Interviewer: What surface does this antibody Fv cover on its target, an ASCH domain-containing protein from unclassified Candidatus Gracilibacteria?

The target sequence is MRTYLLNVQEPYKTFILNGEKTFEGRLNKGKFAEMKVGDFLKLENTREKFEIISKNIFANFSKMMENLGFEKVIPDAESIDDAVNNVYYKFYSPEDEKKFGVVAIEIKKI

The starting design is VH: QVQLVQSGAEVKKPGASVKVSCKASGYNVANWPLHWVRQAPGQGLEWMGRIVLNSGDTKYAPRLQDRVTMTRDTSTSTVYMELSSLRSEDTAVYYCASGEEVMEYWGQGTTVTVSS VL: DVVMTQSPLSLPVTLGQPASISCKSSQSLLYSNGIERFNWFQQRPGQSPRRLIYQASKRSPGVPDRFSGSGSGTDFTLKISRVEAEDVGVYYCLQNYFGLYLFGQGTRLEIK

In silico complex, binder last:
Amino acid sequence: MRTYLLNVQEPYKTFILNGEKTFEGRLNKGKFAEMKVGDFLKLENTREKFEIISKNIFANFSKMMENLGFEKVIPDAESIDDAVNNVYYKFYSPEDEKKFGVVAIEIKKI
Amino acid sequence: QVQLVQSGAEVKKPGASVKVSCKASGYNVANWPLHWVRQAPGQGLEWMGRIVLNSGDTKYAPRLQDRVTMTRDTSTSTVYMELSSLRSEDTAVYYCASGEEVMEYWGQGTTVTVSS
Amino acid sequence: DVVMTQSPLSLPVTLGQPASISCKSSQSLLYSNGIERFNWFQQRPGQSPRRLIYQASKRSPGVPDRFSGSGSGTDFTLKISRVEAEDVGVYYCLQNYFGLYLFGQGTRLEIK
Repeated sequence: MRTYLLNVQEPYKTFILNGEKTFEGRLNKGKFAEMKVGDFLKLENTREKFEIISKNIFANFSKMMENLGFEKVIPDAESIDDAVNNVYYKFYSPEDEKKFGVVAIEIKKI
Repeated sequence: QVQLVQSGAEVKKPGASVKVSCKASGYNVANWPLHWVRQAPGQGLEWMGRIVLNSGDTKYAPRLQDRVTMTRDTSTSTVYMELSSLRSEDTAVYYCASGEEVMEYWGQGTTVTVSS
Repeated sequence: DVVMTQSPLSLPVTLGQPASISCKSSQSLLYSNGIERFNWFQQRPGQSPRRLIYQASKRSPGVPDRFSGSGSGTDFTLKISRVEAEDVGVYYCLQNYFGLYLFGQGTRLEIK
């Protein structure tokens, strides 16, 4: 059972803290590939702690959001395409998305 | 060919509630946010909130959040907007709007008249 | 509180002449990721609103190229290069501010 420290950019950090964003989507590599159900998350500069309650792997961000509901991942997105092109692809390349795939981690506030 | 078809006009007394429906048809509408926007006579557009048909997730304008409720029926692809504790200033045309890009498609509007 | 301010509120235009409508947000629309979530709508008399522009500058399908949008941050502009009779109506800007949607008060365009 491990606790991971995450740095999440605004506004998504606030969305996690207020319960609007219940899934964190990342490339399926590094510590995100290692996370397991029952592990914990802490956000930098906060007191809140979250439990990982599910983990799902997808070929890409579009598939992830089709399956989970994009509003639970990127609450201010106007559509799946908006979330992919204007949020995810600002941080991740399509080449890396293809190489690693995507992991979605469902979190619950403790 | 996305279509949003709304329920018919309503006349209500102050203090009552009104429930307006919006039936969506077309490709992939279940994953799109469906917005409710109202327009009082001679006034501009006011965003009321949105619901995602598939998940039922809602977000409301802060000014209305205590009186508005949005629900859906996925089997009929229909969204409902209910506004409670009606006042004369709630007299307006109520529109639903949705799309992959924000508010790309609009319903025909539903007139709600609140009068004593 | 974010406020959207349109100018002018009334815009009489001679047929065939250009028109320009400004919308200003009291807060910047730019996130850390640089997203522009700004839209323009047209409402012809007696009709439902119609989206003209999304993402500040992209025309919706079927919107004539005489309509163009520009701007970033707090200042956005809708331009009509040559006003036609069918352009009569009210124009609204719309901002998506962190998932809350805010309309401008509208600009009434009329042929003089």

Designer: It covers a largely acidic patch centred on the loop from P75 to S79, with neighbouring helices contributing P11, F70, E71, D81, D82 and N86. H: and L: mark the binder's heavy and light chains, each numbered sequentially, and target residues have no prefix. All structures and binding effects here are computed, and only experiments could confirm them. Each mutant is compared with the baseline, the best design so far.

Interviewer: What happens with V to Y at position H:52 and N to Y at position L:39?

Designer: The pair is predicted to weaken binding greatly. H:V52 only grazes E71, and L:N39 only grazes E78. With the tyrosines, no reliable pose emerges. The rings may be too bulky, though either could be responsible.

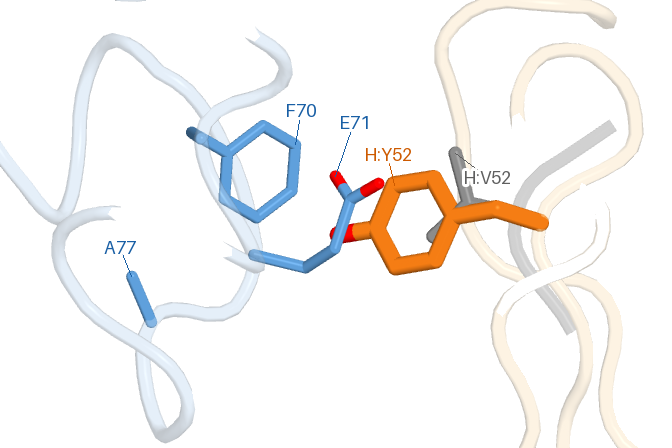
V to Y at position H:52 near F70, E71 and A77, with the old side chain gray, the new one orange and target residues blue. These views use one predicted model apiece and draw its polar contacts as dashes; the description keeps to bonds found in a majority of the models.

Interviewer: And I to L at position L:35?

Designer: This is predicted to strengthen binding, so it becomes the baseline. Both side chains rest against N86, but leucine's different branching may let its neighbours settle better. L:R37 gains a salt bridge with E78 while losing its packing there and its hydrogen bond to the D76 backbone, and L:F98 reaches T14.

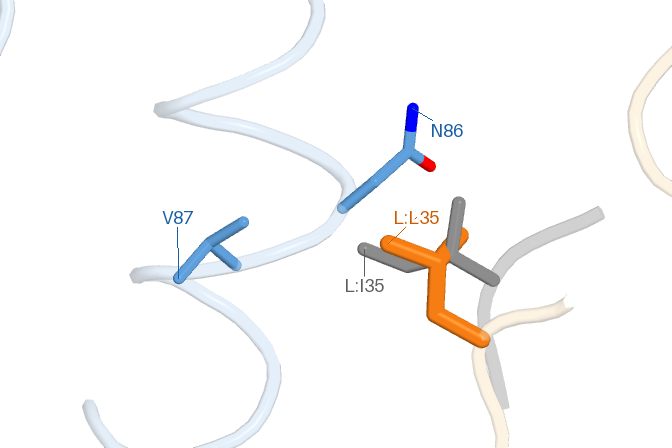
I to L at position L:35, beside N86 and V87.

Interviewer: How about Y to N at position L:31 with S to G at position L:32?

Designer: Together they are predicted to weaken binding. L:Y31 lies against P11 and hydrogen-bonds to D76, whereas the shorter asparagine holds no lasting contact. Glycine also lacks the hydroxyl that L:S32 offers Q9. Both losses in CDR-L1 could matter.

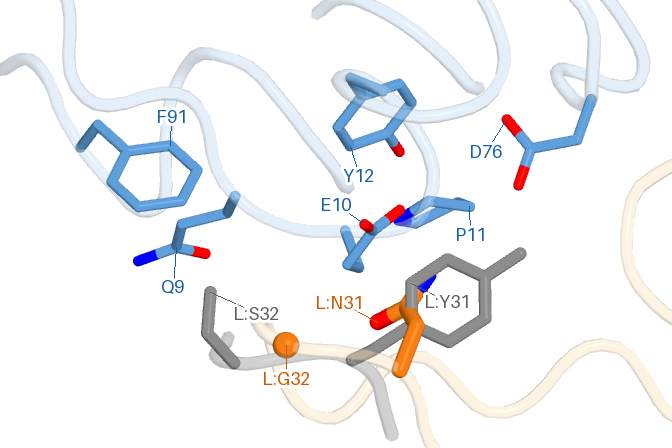
Y to N at position L:31 and S to G at position L:32, near Q9, P11 and D76.

Interviewer: What does S to G at position L:32 do alone?

Designer: It too is predicted to weaken binding. The hydrogen bond and packing with Q9 disappear, and glycine may also loosen the loop. This replacement carries a cost even with L:Y31 intact.

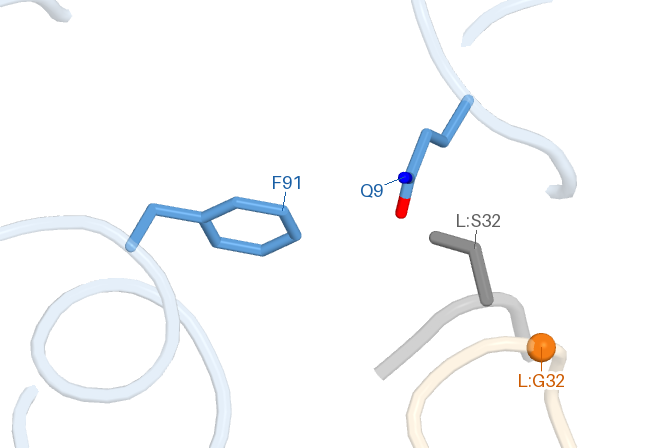
S to G at position L:32, near Q9 and F91.

Interviewer: What of Y to W at position L:31, L to Q at position L:35 and R to I at position L:37?

Designer: The prediction is much weaker binding, with no dependable pose. In the baseline, L:Y31 contacts P11 and D76, L:L35 leans on N86, and L:R37 forms salt bridges with D76, E78 and D82. Removing that positive charge is a plausible cause, but its effect isn't separated from the others.

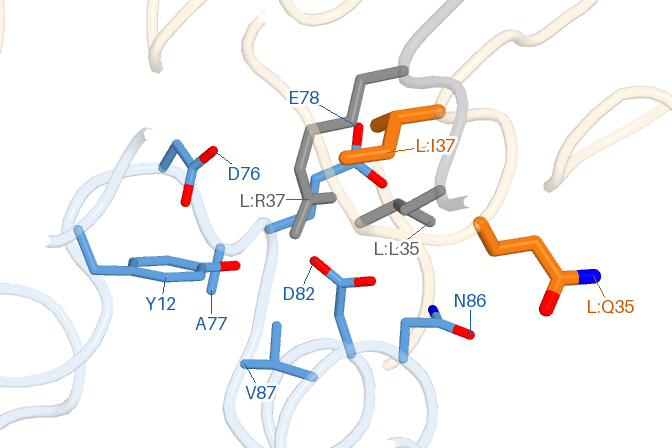
R to I at position L:37 and L to Q at position L:35, near D76, E78, D82 and N86.

Interviewer: And Y to N at position L:101?

Designer: Binding is predicted to weaken. This CDR-L3 tyrosine lies against E78 and hydrogen-bonds to it, while asparagine seems too short to do either. The salt bridge between L:R37 and E78 goes as well.

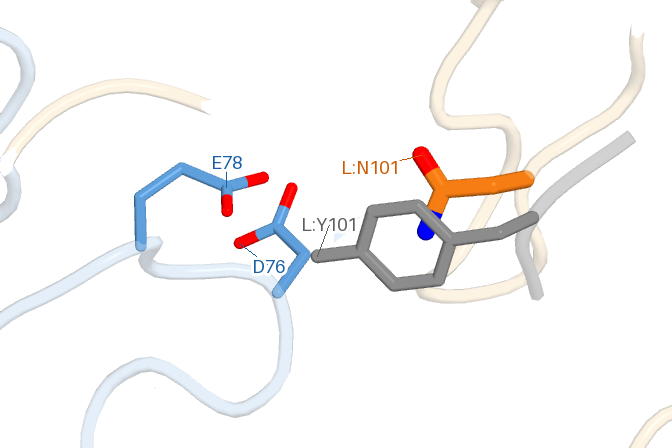
Y to N at position L:101, near D76 and E78.

Interviewer: What about L to Y at position L:30?

Designer: That is predicted to weaken binding. Neither residue keeps contact with the target, so direct contacts don't explain it. L:F98 loses touch with T14, which may reflect a change in loop shape.

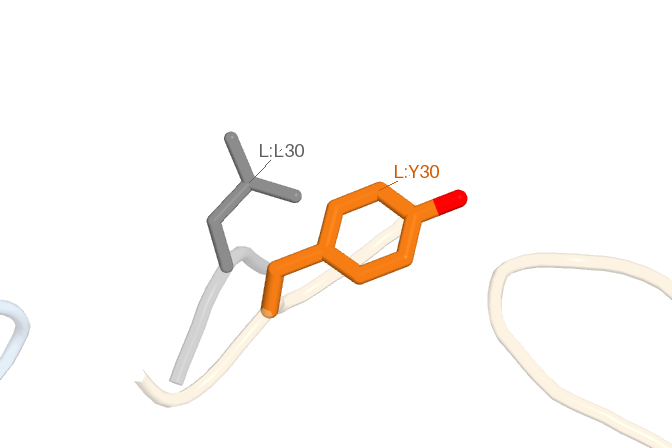
L to Y at position L:30, with no target residue close enough to draw.

Interviewer: How does E to R at position H:101 fare?

Designer: Predicted binding is essentially unchanged, and the baseline stays. In CDR-H3, a glutamate close to the like charge of D82 gives way to an arginine paired with D81. That looks favorable, but an exposed salt bridge may be worth little, and L:F98 loses its contact with T14.

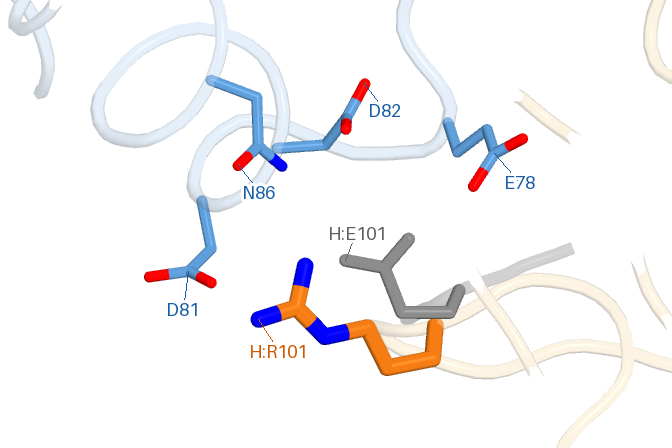
E to R at position H:101, near D81, D82 and N86.

Interviewer: What comes of V to H at position H:52, Y to F at position L:31 and N to E at position L:96?

Designer: They are predicted to weaken binding sharply, and the complex can't be placed reliably. Histidine adds bulk where H:V52 meets F70, and phenylalanine lacks the hydroxyl that bonds to D76. Glutamate brings negative charge where L:N96 hydrogen-bonds to E78 and the D76 backbone. Any of these could contribute.

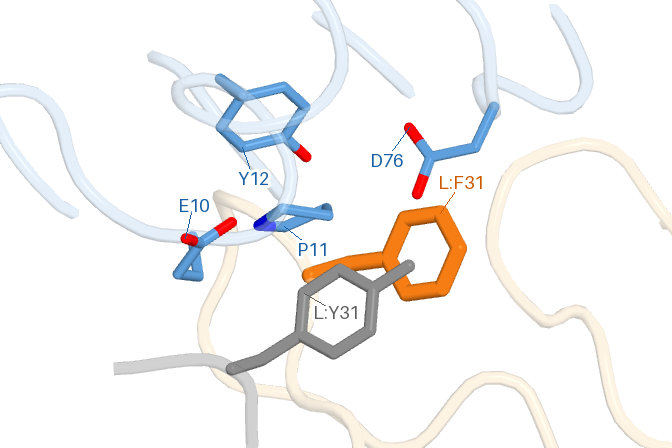
Y to F at position L:31, laid onto the baseline pose near P11, Y12 and D76.

Interviewer: And just N to D at position L:96?

Designer: This alone is predicted to weaken binding greatly, again leaving no trustworthy pose. Aspartate is about the size of asparagine, but it can't donate hydrogen bonds to E78 or the D76 backbone, and it probably repels the acidic loop. The same chemistry could apply to glutamate here.

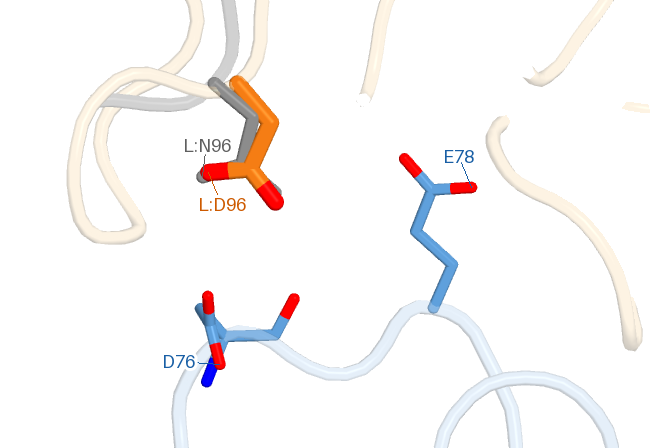
N to D at position L:96, beside D76 and E78.

Interviewer: What about V to P at position H:52 with V to T at position H:102?

Designer: The mutant is predicted to strengthen binding and becomes the baseline. Proline keeps the contact with F70. Threonine, shaped much like valine, still sits against E78 and adds a hydrogen bond to it. Elsewhere H:D57 gains a salt bridge with K72, while L:R37 loses its bridge with E78. Neither replacement can take sole credit.

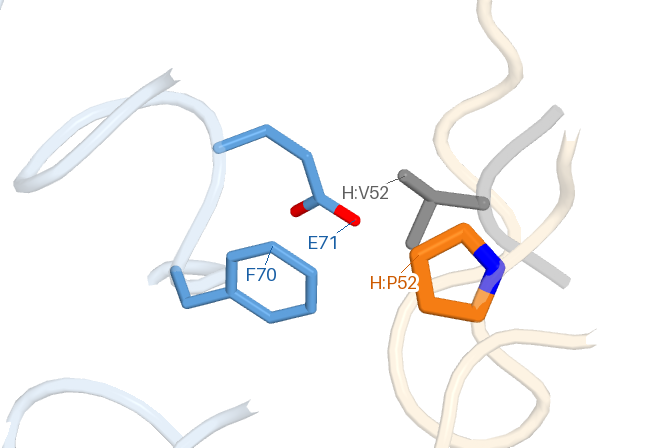
V to P at position H:52, beside F70 and E71.

Interviewer: How about P to A at position H:33, D to N at position H:57 and E to K at position H:100?

Designer: These are predicted to strengthen binding, and all carry forward. Alanine gives up proline's packing on F70, E78 and S79, but it has a free backbone NH, and its main chain now hydrogen-bonds to that of E78. Nearby, H:N31 makes a similar bond with I80. H:N57 loses the K72 salt bridge but stays against E71 without a like charge. H:K100 removes the like charge beside D81 and keeps the backbone bond to S79.

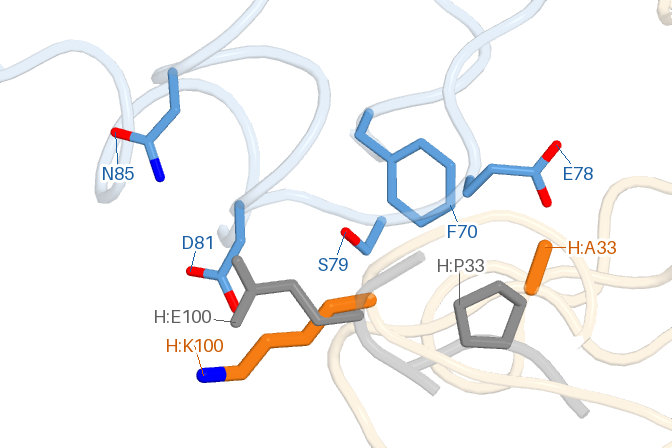
E to K at position H:100 and P to A at position H:33, near F70, E78, S79 and D81.

Interviewer: And P to R at position H:52 with L to I at position L:35?

Designer: Much weaker binding is predicted. Arginine keeps the contacts with F70 and E71 and adds hydrogen bonds to the P75 and A77 backbone, yet H:N31 loses its hold on I80. Isoleucine touches K90 instead of N86. The long arginine may push CDR-H1 out of place, although isoleucine already compares poorly with leucine and may share the blame.

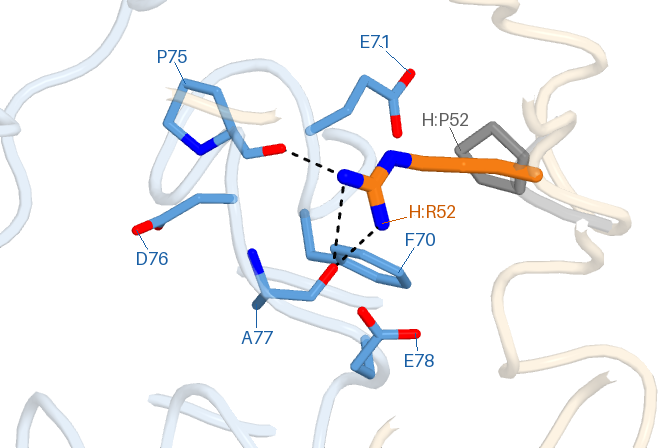
P to R at position H:52, near F70, E71, P75 and A77.

Interviewer: What does R to E at position H:50 do?

Designer: It is predicted to weaken binding severely. H:R50 hydrogen-bonds to the P75 backbone, whereas glutamate finds no stable partner. The pose shifts, and H:H35 loses its bond to E78, H:T102 its packing there, and H:E101 its bond to N86. The arginine seems to help position the heavy chain on this acidic surface.

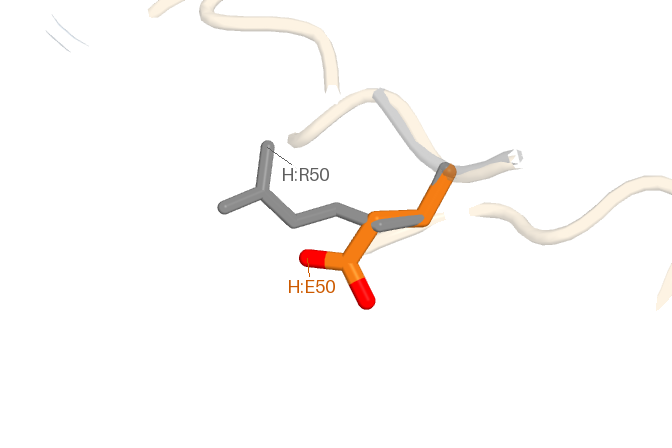
R to E at position H:50, with the old binder laid onto the new pose and no target residue close enough to draw.

Interviewer: What about K to E at position H:100?

Designer: Predicted binding stays about level, so the baseline keeps lysine. Both residues pack against D81 and bond to S79 through the backbone, and the restored like charge costs little. This suggests that the earlier gain owes more to H:A33, H:N57 or both.

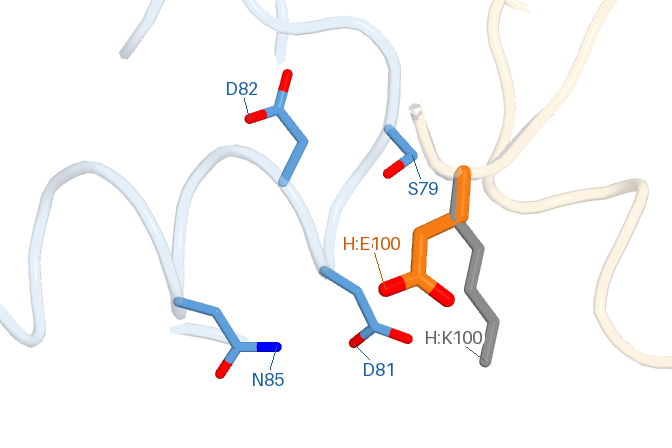
K to E at position H:100, near S79, D81 and D82.

Interviewer: How do G to R at position H:99, E to V at position H:101 and N to H at position L:33 fare?

Designer: The combination is predicted to weaken binding. Arginine, like glycine, only brushes E78 and S79. Valine removes the like charge near D82 but also a hydrogen bond to N86. Histidine keeps the K90 contact and reaches Y12 and F91, yet loses the bond to the N86 backbone. The added packing may not repay the losses at N86.

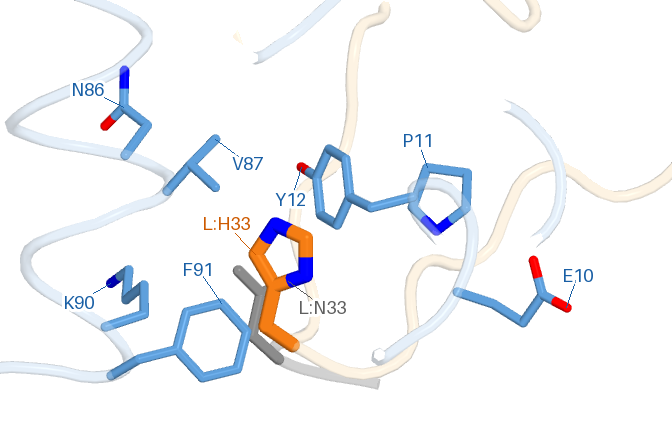
N to H at position L:33, near Y12, N86, K90 and F91.

Interviewer: And R to D at position L:37, Q to S at position L:55 and F to V at position L:98?

Designer: They are predicted to weaken binding greatly. Aspartate trades salt bridges with D76 and D82 for a like charge near E78. Serine loses glutamine's hydrogen bond to N86, and valine touches only F15 where phenylalanine also covers P11 and T14. L:N33 lets go of N86 and K90 too. The charge reversal is suspect, but each replacement removes something.

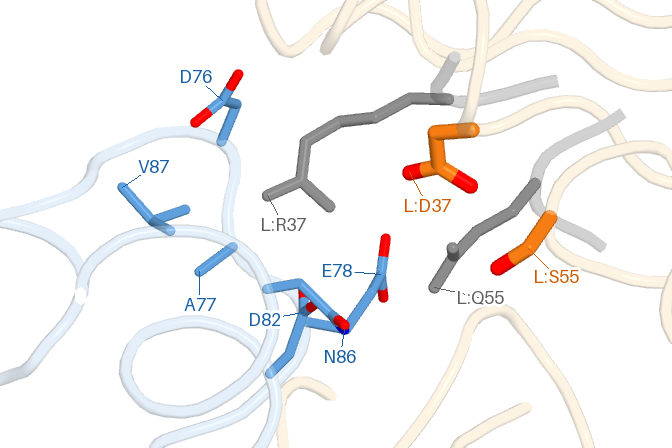
R to D at position L:37 and Q to S at position L:55, near D76, E78, D82 and N86.

Interviewer: What about G to E at position H:99 with S to N at position L:32?

Designer: This pair is predicted to weaken binding. L:N32 stays against Q9 and adds a bond to the E10 backbone. H:E99 hardly meets the target, but H:A33 and H:H35 lose their bonds to E78, and H:W32 leaves S79. Since arginine at H:99 also accompanies that last loss, a large side chain there may crowd CDR-H1.

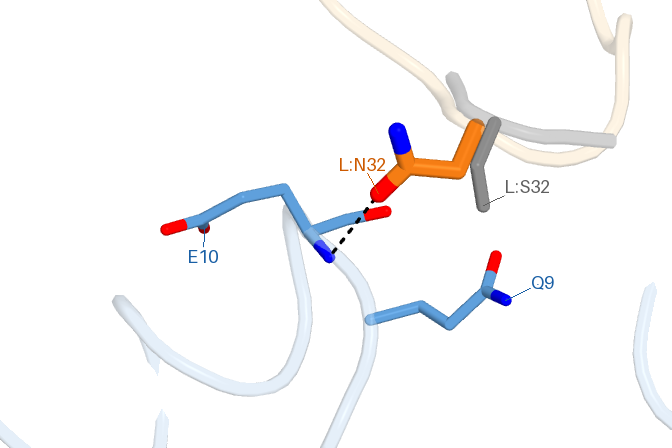
S to N at position L:32, beside Q9 and E10.

Interviewer: Which design comes out best overall?

Designer: The one carrying H:A33, H:P52, H:N57, H:K100, H:T102 and L:L35. It is predicted to bind far more strongly than the start, with a confidently modelled interface.

Its sequence is VH: QVQLVQSGAEVKKPGASVKVSCKASGYNVANWALHWVRQAPGQGLEWMGRIPLNSGNTKYAPRLQDRVTMTRDTSTSTVYMELSSLRSEDTAVYYCASGKETMEYWGQGTTVTVSS VL: DVVMTQSPLSLPVTLGQPASISCKSSQSLLYSNGLERFNWFQQRPGQSPRRLIYQASKRSPGVPDRFSGSGSGTDFTLKISRVEAEDVGVYYCLQNYFGLYLFGQGTRLEIK

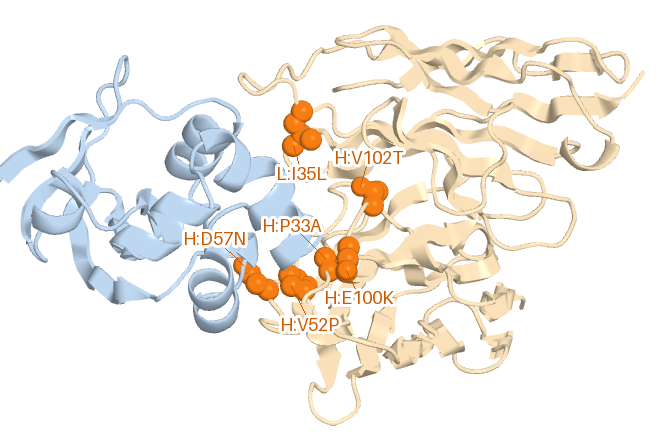
The final complex, with the target pale blue, the binder pale orange and side chains that differ from the start as orange spheres.

Interviewer: So what does this target want from a binder?

Designer: The predictions favor hydrogen-bond donors and well-placed positive charge around its acidic loop. H:R50 holds the P75 backbone, L:N96 holds the D76 backbone, and L:R37 pairs with D76 and D82. H:H35, H:T102 and L:Y101 offer polar groups to E78, while the backbones of H:N31 and H:A33 bond with I80 and E78. Toward the edges, the favored design has aromatics at L:31 and L:98 over P11, serine at L:32 against Q9, and leucine at L:35 with polar neighbours against N86.

The predictions disfavor acidic residues at H:50 and L:96, and shortening L:Y101 or L:S32. Losing L:R37 or adding bulk at H:52 or H:99 also looks risky, though those changes appear only in combinations. Positive charge is not rewarded everywhere, as swapping it in at H:100 or H:101 makes little predicted difference.